# Fitting a minibinder to a helix and a strand edge

How can a small protein cover greasy side chains while satisfying the polar groups around them? This site on the DauR-like HTH domain-containing transcriptional regulator from Actinomycetota poses that problem: a nonpolar helical face lies between charged arginines and a strand with exposed backbone.

Target sequence: MTEPHPLATAIAPLLRRTGGTVVPLEQRQPGDVVLHWQDAPAIAVRLPGEELTSALDRVIGQVEFELGARLSDLPRADKQRAVRLLEERGAFTLRKSVESVAKTLGVSRFTVYNYLNREQSDR

Starting binder, 65 residues: SNLMKTLEEVIEQAVRHGISEKEFEDILEIIDKKLLPSLSPEEKEEIKKELRRRFRELKKAKAKN

Backbone model:
Amino acid sequence: MTEPHPLATAIAPLLRRTGGTVVPLEQRQPGDVVLHWQDAPAIAVRLPGEELTSALDRVIGQVEFELGARLSDLPRADKQRAVRLLEERGAFTLRKSVESVAKTLGVSRFTVYNYLNREQSDR
Amino acid sequence: SNLMKTLEEVIEQAVRHGISEKEFEDILEIIDKKLLPSLSPEEKEEIKKELRRRFRELKKAKAKN
């Protein structure tokens, strides 16, 4: 193990997010993703099962992509809209979701409950 | 860190290390499998199309310098 392949260095942020590991080509298994370099196979990436990413994190990510912003960066006025989008995608049917959403938005759980109540009243 | 920050960082690192558009497709396969599994096929394609666009634009910006 002398120097990391440029591909391995380039994808390090992705490996941290997914829990993936670099695997030499000769040790690859079915399900590993082969990465090519200059038109030839170079490394493989082994990805763990889907349990590593929570369903709530996926719903949060979908809302952040739709809004074009991180939930933690939203101005206070837009946080109610984010809670509405999360509710529409079923985020609050998941265990401990209110606590997690509150932490992500940087507000109290009381504030998230108030946003959910206003959503019902404003309809 | 959140998903958008991860994706932006991946694009920046791919450009920094001279990864080609063809090689970037392998990276997109990892993203599709592990970061987008709850999305419809159409939504996944929209996100990958946008990631390809951002990758190409950043490569062009680097090449001009």
């Amino acid at each position: 193990m002398t120097e990391p392949h440029p591909l391995a260095t380039a994808i390090a942020p992705l490996l941290r997010r997914t829990g993936g590991t670099v695997v030499p080509l000769e040790q690859r298994q079915p399900g590993d993703v082969v990465l090519h370099w200059q038109d030839a196979p170079a490394i493989a990436v082994r990805l763990p099962g889907e349990e590593l990413t929570s369903a709530l994190d996926r719903v949060i990510g979908q809302v952040e992509f739709e809004l074009g912003a991180r939930l933690s960066d939203l101005p206070r006025a837009d946080k109610q809209r984010a809670v509405r989008l999360l509710e529409e995608r079923g985020a609050f049917t998941l265990r401990k979701s209110v606590e997690s959403v509150a932490k992500t938005l940087g507000v109290s759980r009381f504030t998230v409950y108030n946003y959910l109540n206003r959503e019902q009243s404003d309809r | 860190s959140n998903l958008m920050k991860t994706l932006e960082e991946v694009i920046e690192q791919a450009v920094r290390h001279g990864i080609s558009e063809k090689e970037f497709e392998d990276i997109l396969e990892i993203i599709d499998k592990k970061l987008l599994p709850s999305l419809s096929p159409e939504e996944k394609e929209e996100i990958k199309k946008e990631l390809r666009r951002r990758f190409r634009e950043l490569k062009k910006a680097k090449a001009k310098n």

All structures here are models, and every verdict on binding is a prediction drawn from them, not a measurement. Each design makes replacements in the baseline, the best design so far. Residues belong to the binder unless marked as the target's.

## The two contact helices

Problem: Were the binder to carry A14Q+D26E, how would it fare?

Solution: Likely far worse than the baseline. A14, in helix 1, grazes target A10, while D26, in helix 2, hydrogen-bonds to target H36. The variant cannot be placed reliably, so neither replacement can be singled out.

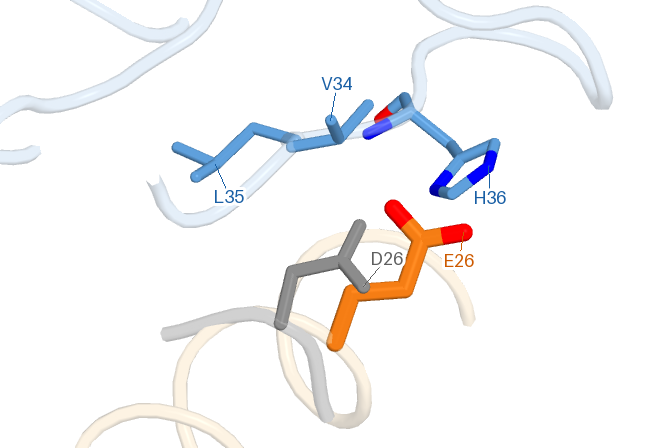
D26E on the earlier pose near target V34, L35 and H36, with the old side chain gray, the new orange and the target blue. Each close-up shows one of several predicted models, with close polar atoms joined by dashes; the text counts only contacts that most of the models share.

Problem: Does E23N+I47M affect binding?

Solution: Predicted binding weakens. E23 lies against target H36 and W37 and hydrogen-bonds to target Q38's backbone; I47, in helix 3, makes no lasting contact. Shorter, neutral asparagine may suit this spot less, though no dependable pose emerges.

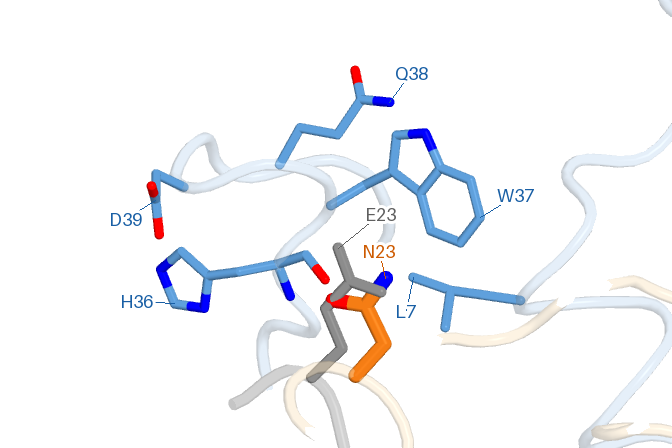
E23N beside target H36, W37 and Q38.

Problem: N2H+K5T would impair recognition. True?

Solution: Not true; predicted recognition stays steady. Early in helix 1, position 2 only brushes target R17 with either side chain, and position 5 stays out of the interface.

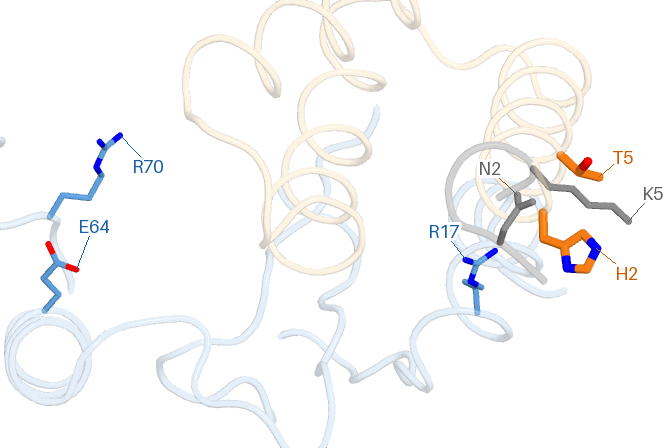
N2H+K5T with target R17, E64 and R70.

Problem: Is E23R+L35F a gain, a loss or neutral?

Solution: A large predicted loss. L35 nestles against target L14, R17 and T18. Phenylalanine might crowd them, or reversing the charge at 23 might disturb the strand contacts; without a trustworthy pose, both remain guesses.

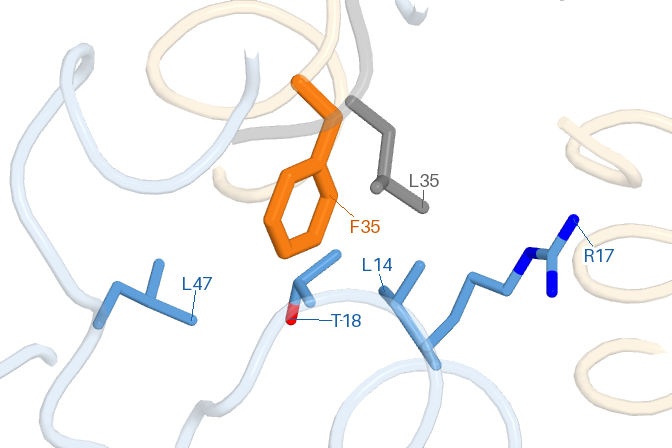
L35F among target L14, R17, T18 and L47.

Problem: How would you describe the impact of H17W+D26L?

Solution: Strongly negative, most likely, with no settled pose. H17 rests on target T9 and A10, where tryptophan may be too bulky. Leucine's side chain also cannot reproduce D26's hydrogen bonds to target H36.

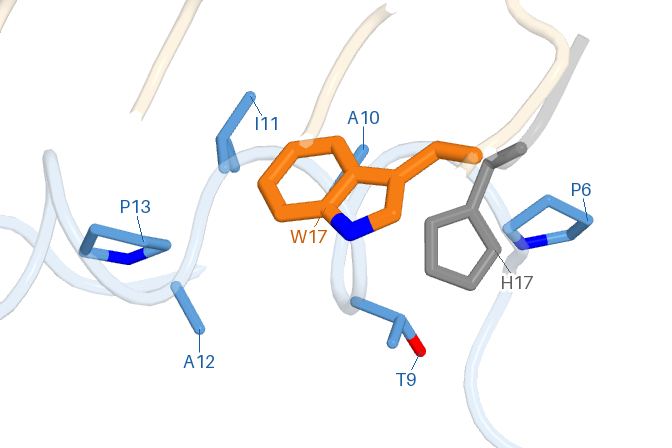
H17W on the earlier pose near target P6, T9 and A10.

Problem: Is the E9D+I27V variant a weaker or stronger partner?

Solution: Neither, by prediction. Both side chains shorten: D9 still touches target P13 but loses the salt bridge to target R16, and V27 loosens the contact with target I11. Neither interaction seems essential. The starting design remains the baseline.

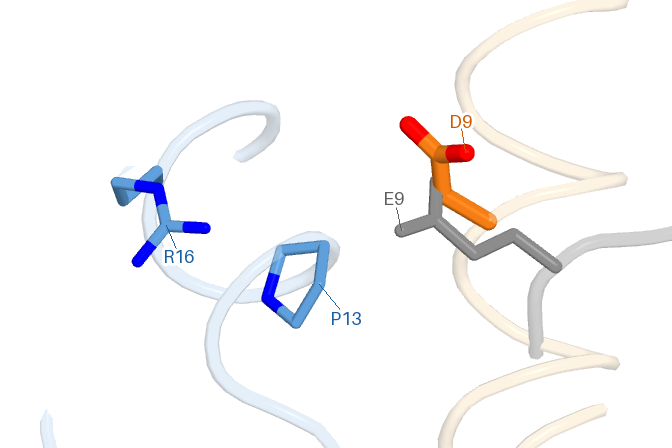
E9D beside target P13 and R16.

## The rims of the nonpolar face

Problem: How would a binder carrying H17Q+I19V compare with the baseline?

Solution: It is predicted to bind better, and becomes the baseline. Q17 keeps histidine's contacts with target T9 and A10 and adds target P6, while loop residue 19 eases away from target L7. Flexible glutamine may fit this helix end better, though the credit cannot be divided.

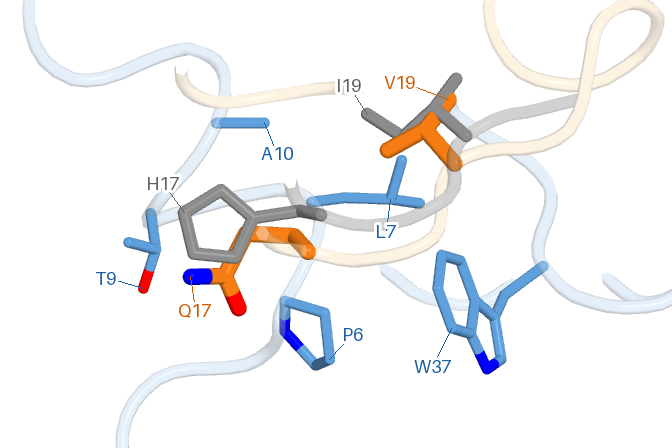
H17Q+I19V with target P6, L7, T9, A10 and W37.

Problem: Does Q13L+K34R change how well the binder holds the target?

Solution: Modelled binding improves, and both replacements carry forward. L13 retains the contact with target A10 and adds target P13, both nonpolar partners suited to leucine. Where K34 leaned on target L47, R34 also reaches target T18 and hydrogen-bonds to the backbone of target L47, P48 and G49, plausibly because arginine spreads its donors more widely.

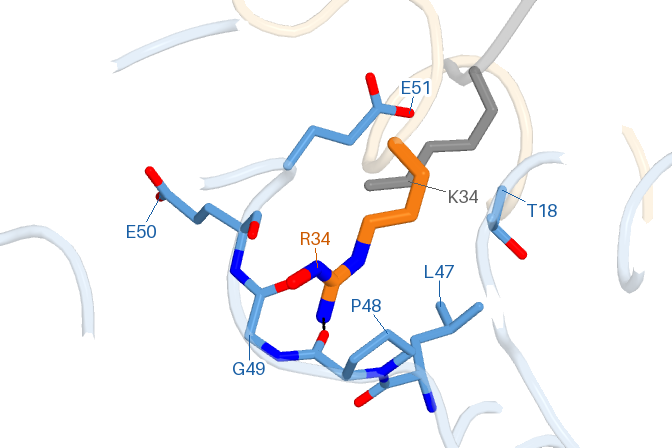
K34R near target T18, L47, P48 and G49.

Problem: Q17M+R34K would impair recognition. True?

Solution: True, and severely, according to the prediction. Q17 meets target P6 and T9, and R34 bonds to the target's loop backbone. The replacements remove an amide and a guanidinium, but no reliable pose shows which matters.

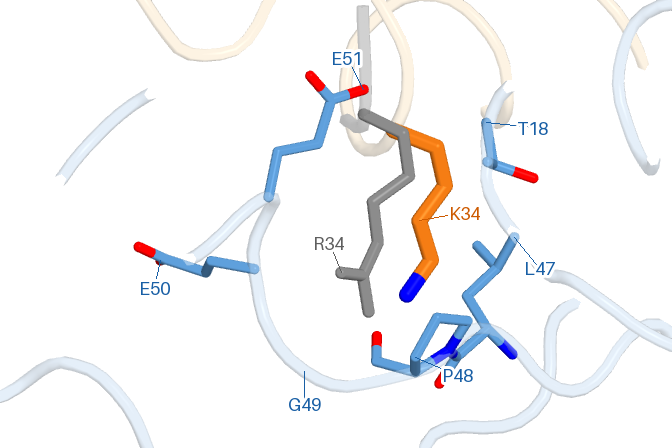
R34K on the earlier pose near target T18, L47, P48 and G49.

Problem: Would you label V19A+I31M gain, loss or neutral?

Solution: A predicted loss. V19 skims target L7, A10 and W37, whereas alanine reaches only the last. I31 sits against target L14, which methionine hardly meets. Looser nonpolar packing is a reasonable explanation.

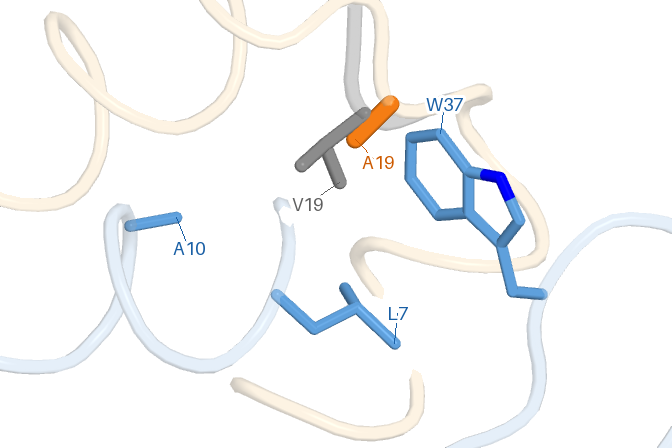
V19A with target L7, A10 and W37.

## Helix 2 along the target strand

Problem: What impact would E23R+I31V have?

Solution: Very negative, most likely. V31 still contacts target L14. R23 trades glutamate's hydrogen bond to target Q38's backbone for one to target H36's, and D26 loses its bonds to that histidine. Arginine may be displacing a useful neighbor.

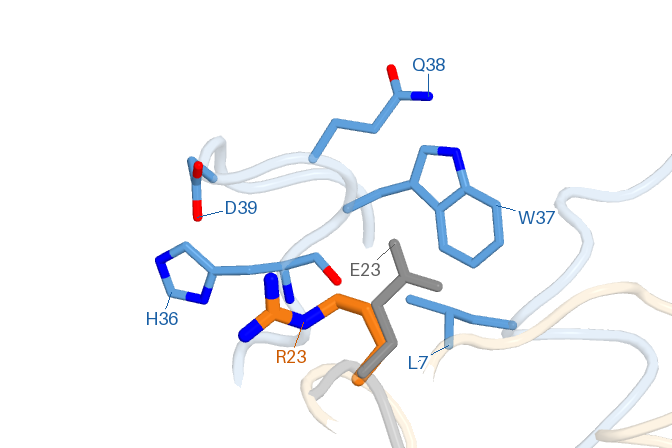
E23R near target H36, W37 and Q38, with the old binder on the new pose.

Problem: Does I30L+R34K make a weaker or stronger partner?

Solution: Neither, in the model, so the baseline stands. L30 keeps target L14, V33 and V45 but releases target L35 and L47. K34 gives up arginine's loop hydrogen bonds, bonds to target G31's backbone and touches target V33, L47 and E50. Lysine's tolerance here casts suspicion on Q17M in the earlier pair.

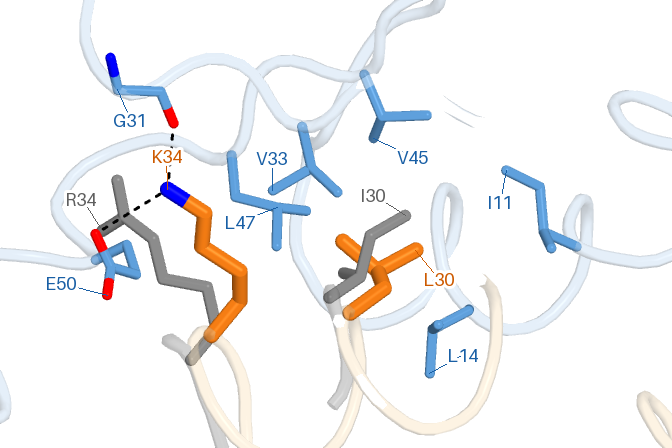
I30L+R34K with target L14, G31, V33, V45, L47 and E50.

Problem: Were the binder given E9I+D26L, how would it fare?

Solution: Likely far worse, with no credible placement. E9 touches target P13, and D26 bonds to target H36. Both designs containing D26L fare badly, suggesting that the strand wants a hydrogen-bond acceptor here.

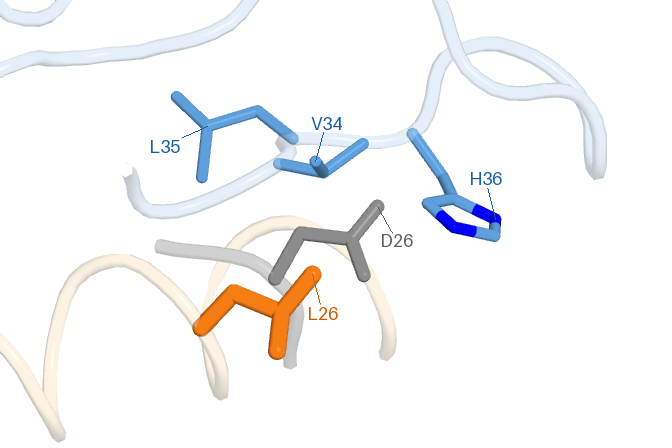
D26L beside target V34, L35 and H36.

Problem: Does N2S+D26E affect binding?

Solution: Predicted binding improves, giving a new baseline. S2 hydrogen-bonds to target R17, which asparagine only brushed. The longer E26 preserves aspartate's interactions with target L35 and H36 and now also lies against that histidine, although I30 and R34 shed some packing. Since glutamate is accommodated, A14Q becomes the likelier culprit in the first design.

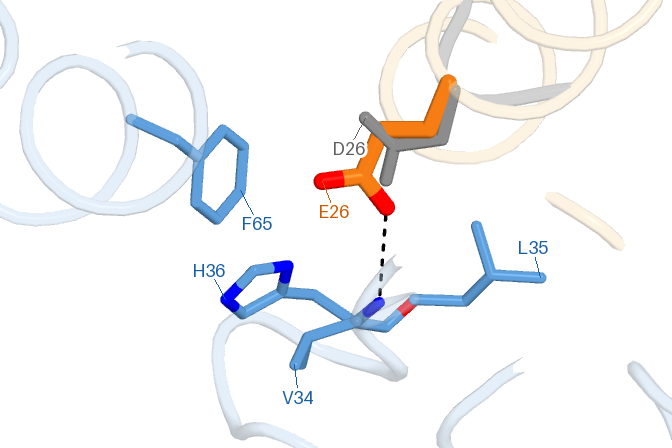
D26E near target V34, L35 and H36, with the old binder on the new pose.

## Polar contacts and the connecting loop

Problem: S2W+K33R would impair recognition. True?

Solution: True, recognition is expected to suffer. W2 exchanges serine's hydrogen bond for packing against target R17, E64 and R70 and a bond to target E64; R33 merely grazes target V33. T6 gains a bond to target R17, but L3 and L35 lose contact with it. The new contacts may not repay that rearrangement.

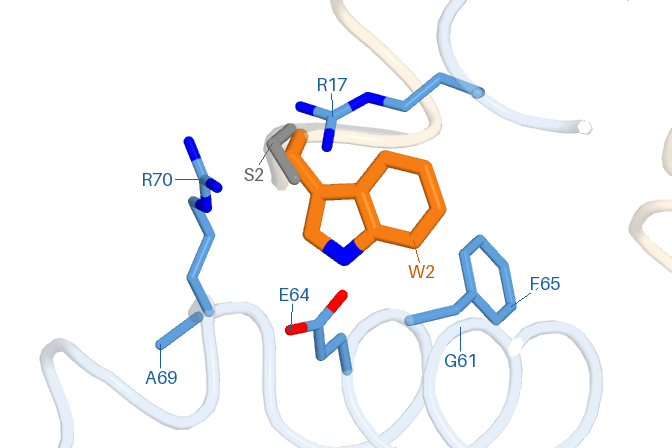
S2W near target R17, E64 and R70, with the old binder on the new pose.

Problem: Is E9R+E23D a gain, a loss or neutral?

Solution: A predicted loss. D23 keeps glutamate's contacts, while R9 forfeits the salt bridge to target R16. E9D lost that bridge harmlessly, so repulsion between arginines, or the shorter reach at 23, may matter instead.

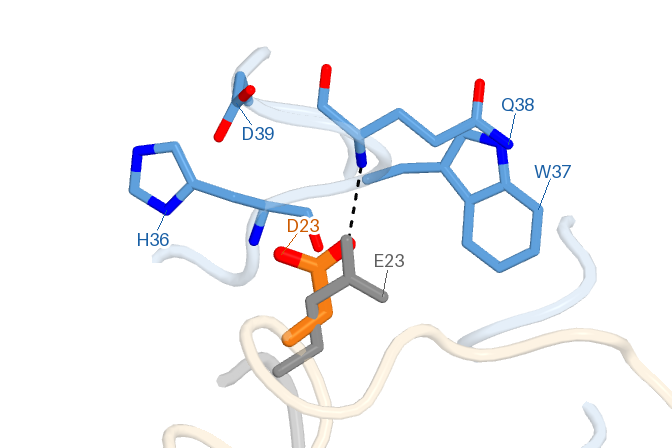
E23D beside target H36, W37, Q38 and D39.

Problem: How would you describe the effect of E23N+E26G?

Solution: Sharply negative, most likely. N23 retains the contacts with target W37 and Q38 and adds a bond to target H36's backbone. Glycine, however, loses E26's hydrogen bonds and nearly all its packing, and may also loosen helix 2.

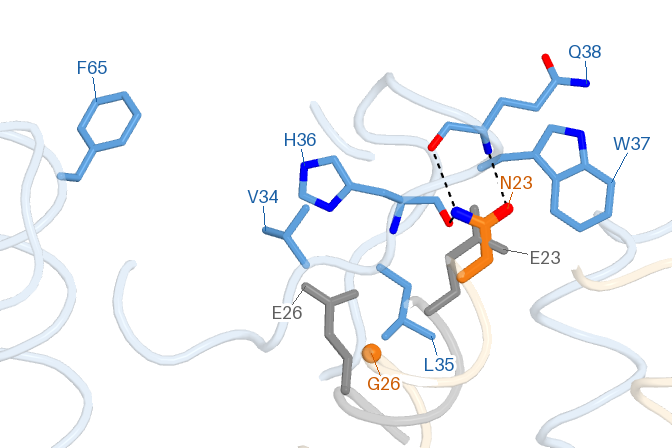
E23N+E26G along target L35, H36, W37 and Q38.

Problem: Is the A14S+G18N variant a weaker or stronger partner?

Solution: Neither, as computed, and it is not kept. Before and after, position 14 only skims target A10 and loop position 18 only skims target W37.

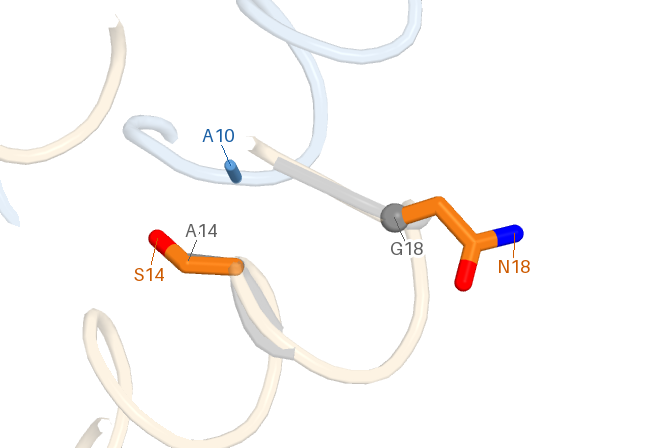
A14S+G18N with target A10, the old binder laid onto the new pose.

## What the target wants

The best design carries N2S+Q13L+H17Q+I19V+D26E+K34R. Its interface is modelled with confidence, and it is predicted to bind far better than the start.

Final sequence: SSLMKTLEEVIELAVRQGVSEKEFEEILEIIDKRLLPSLSPEEKEEIKKELRRRFRELKKAKAKN

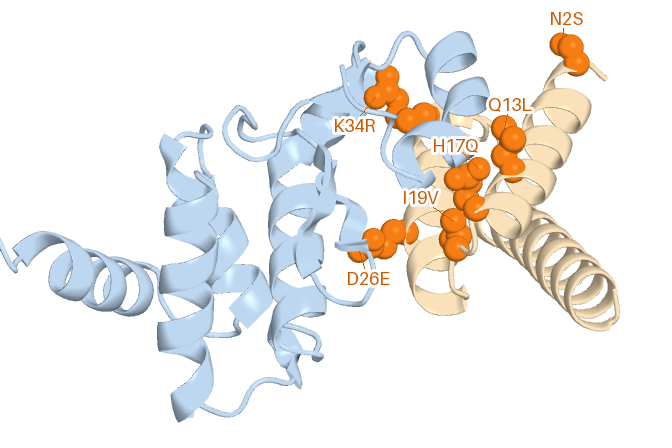
The final complex, target pale blue and binder pale orange, with side chains that differ from the start as orange spheres.

Because replacements came in pairs, preferences at single positions are inferences. Along the strand, the predictions favor acidic hydrogen-bond acceptors: glutamate at 23 for target Q38's backbone, and glutamate or aspartate at 26 for target H36. Nearby, K22 pairs with target D39.

In the center, they favor aliphatic side chains at 27, 30, 31 and 35 over target I11, L14 and their neighbors, with leucine at 13 on target A10 and P13. Around the rim, they favor serine at 2, glutamine at 17 alongside valine at 19, and arginine at 34, though lysine can serve there alongside L30.

The predictions most consistently disfavor removing the acid at 26 or replacing E23. They also suggest avoiding bulky aromatics at 2, 17 and 35, glutamine at 14, methionine at 17, positive charge at 9, and thinner packing at 19 and 31.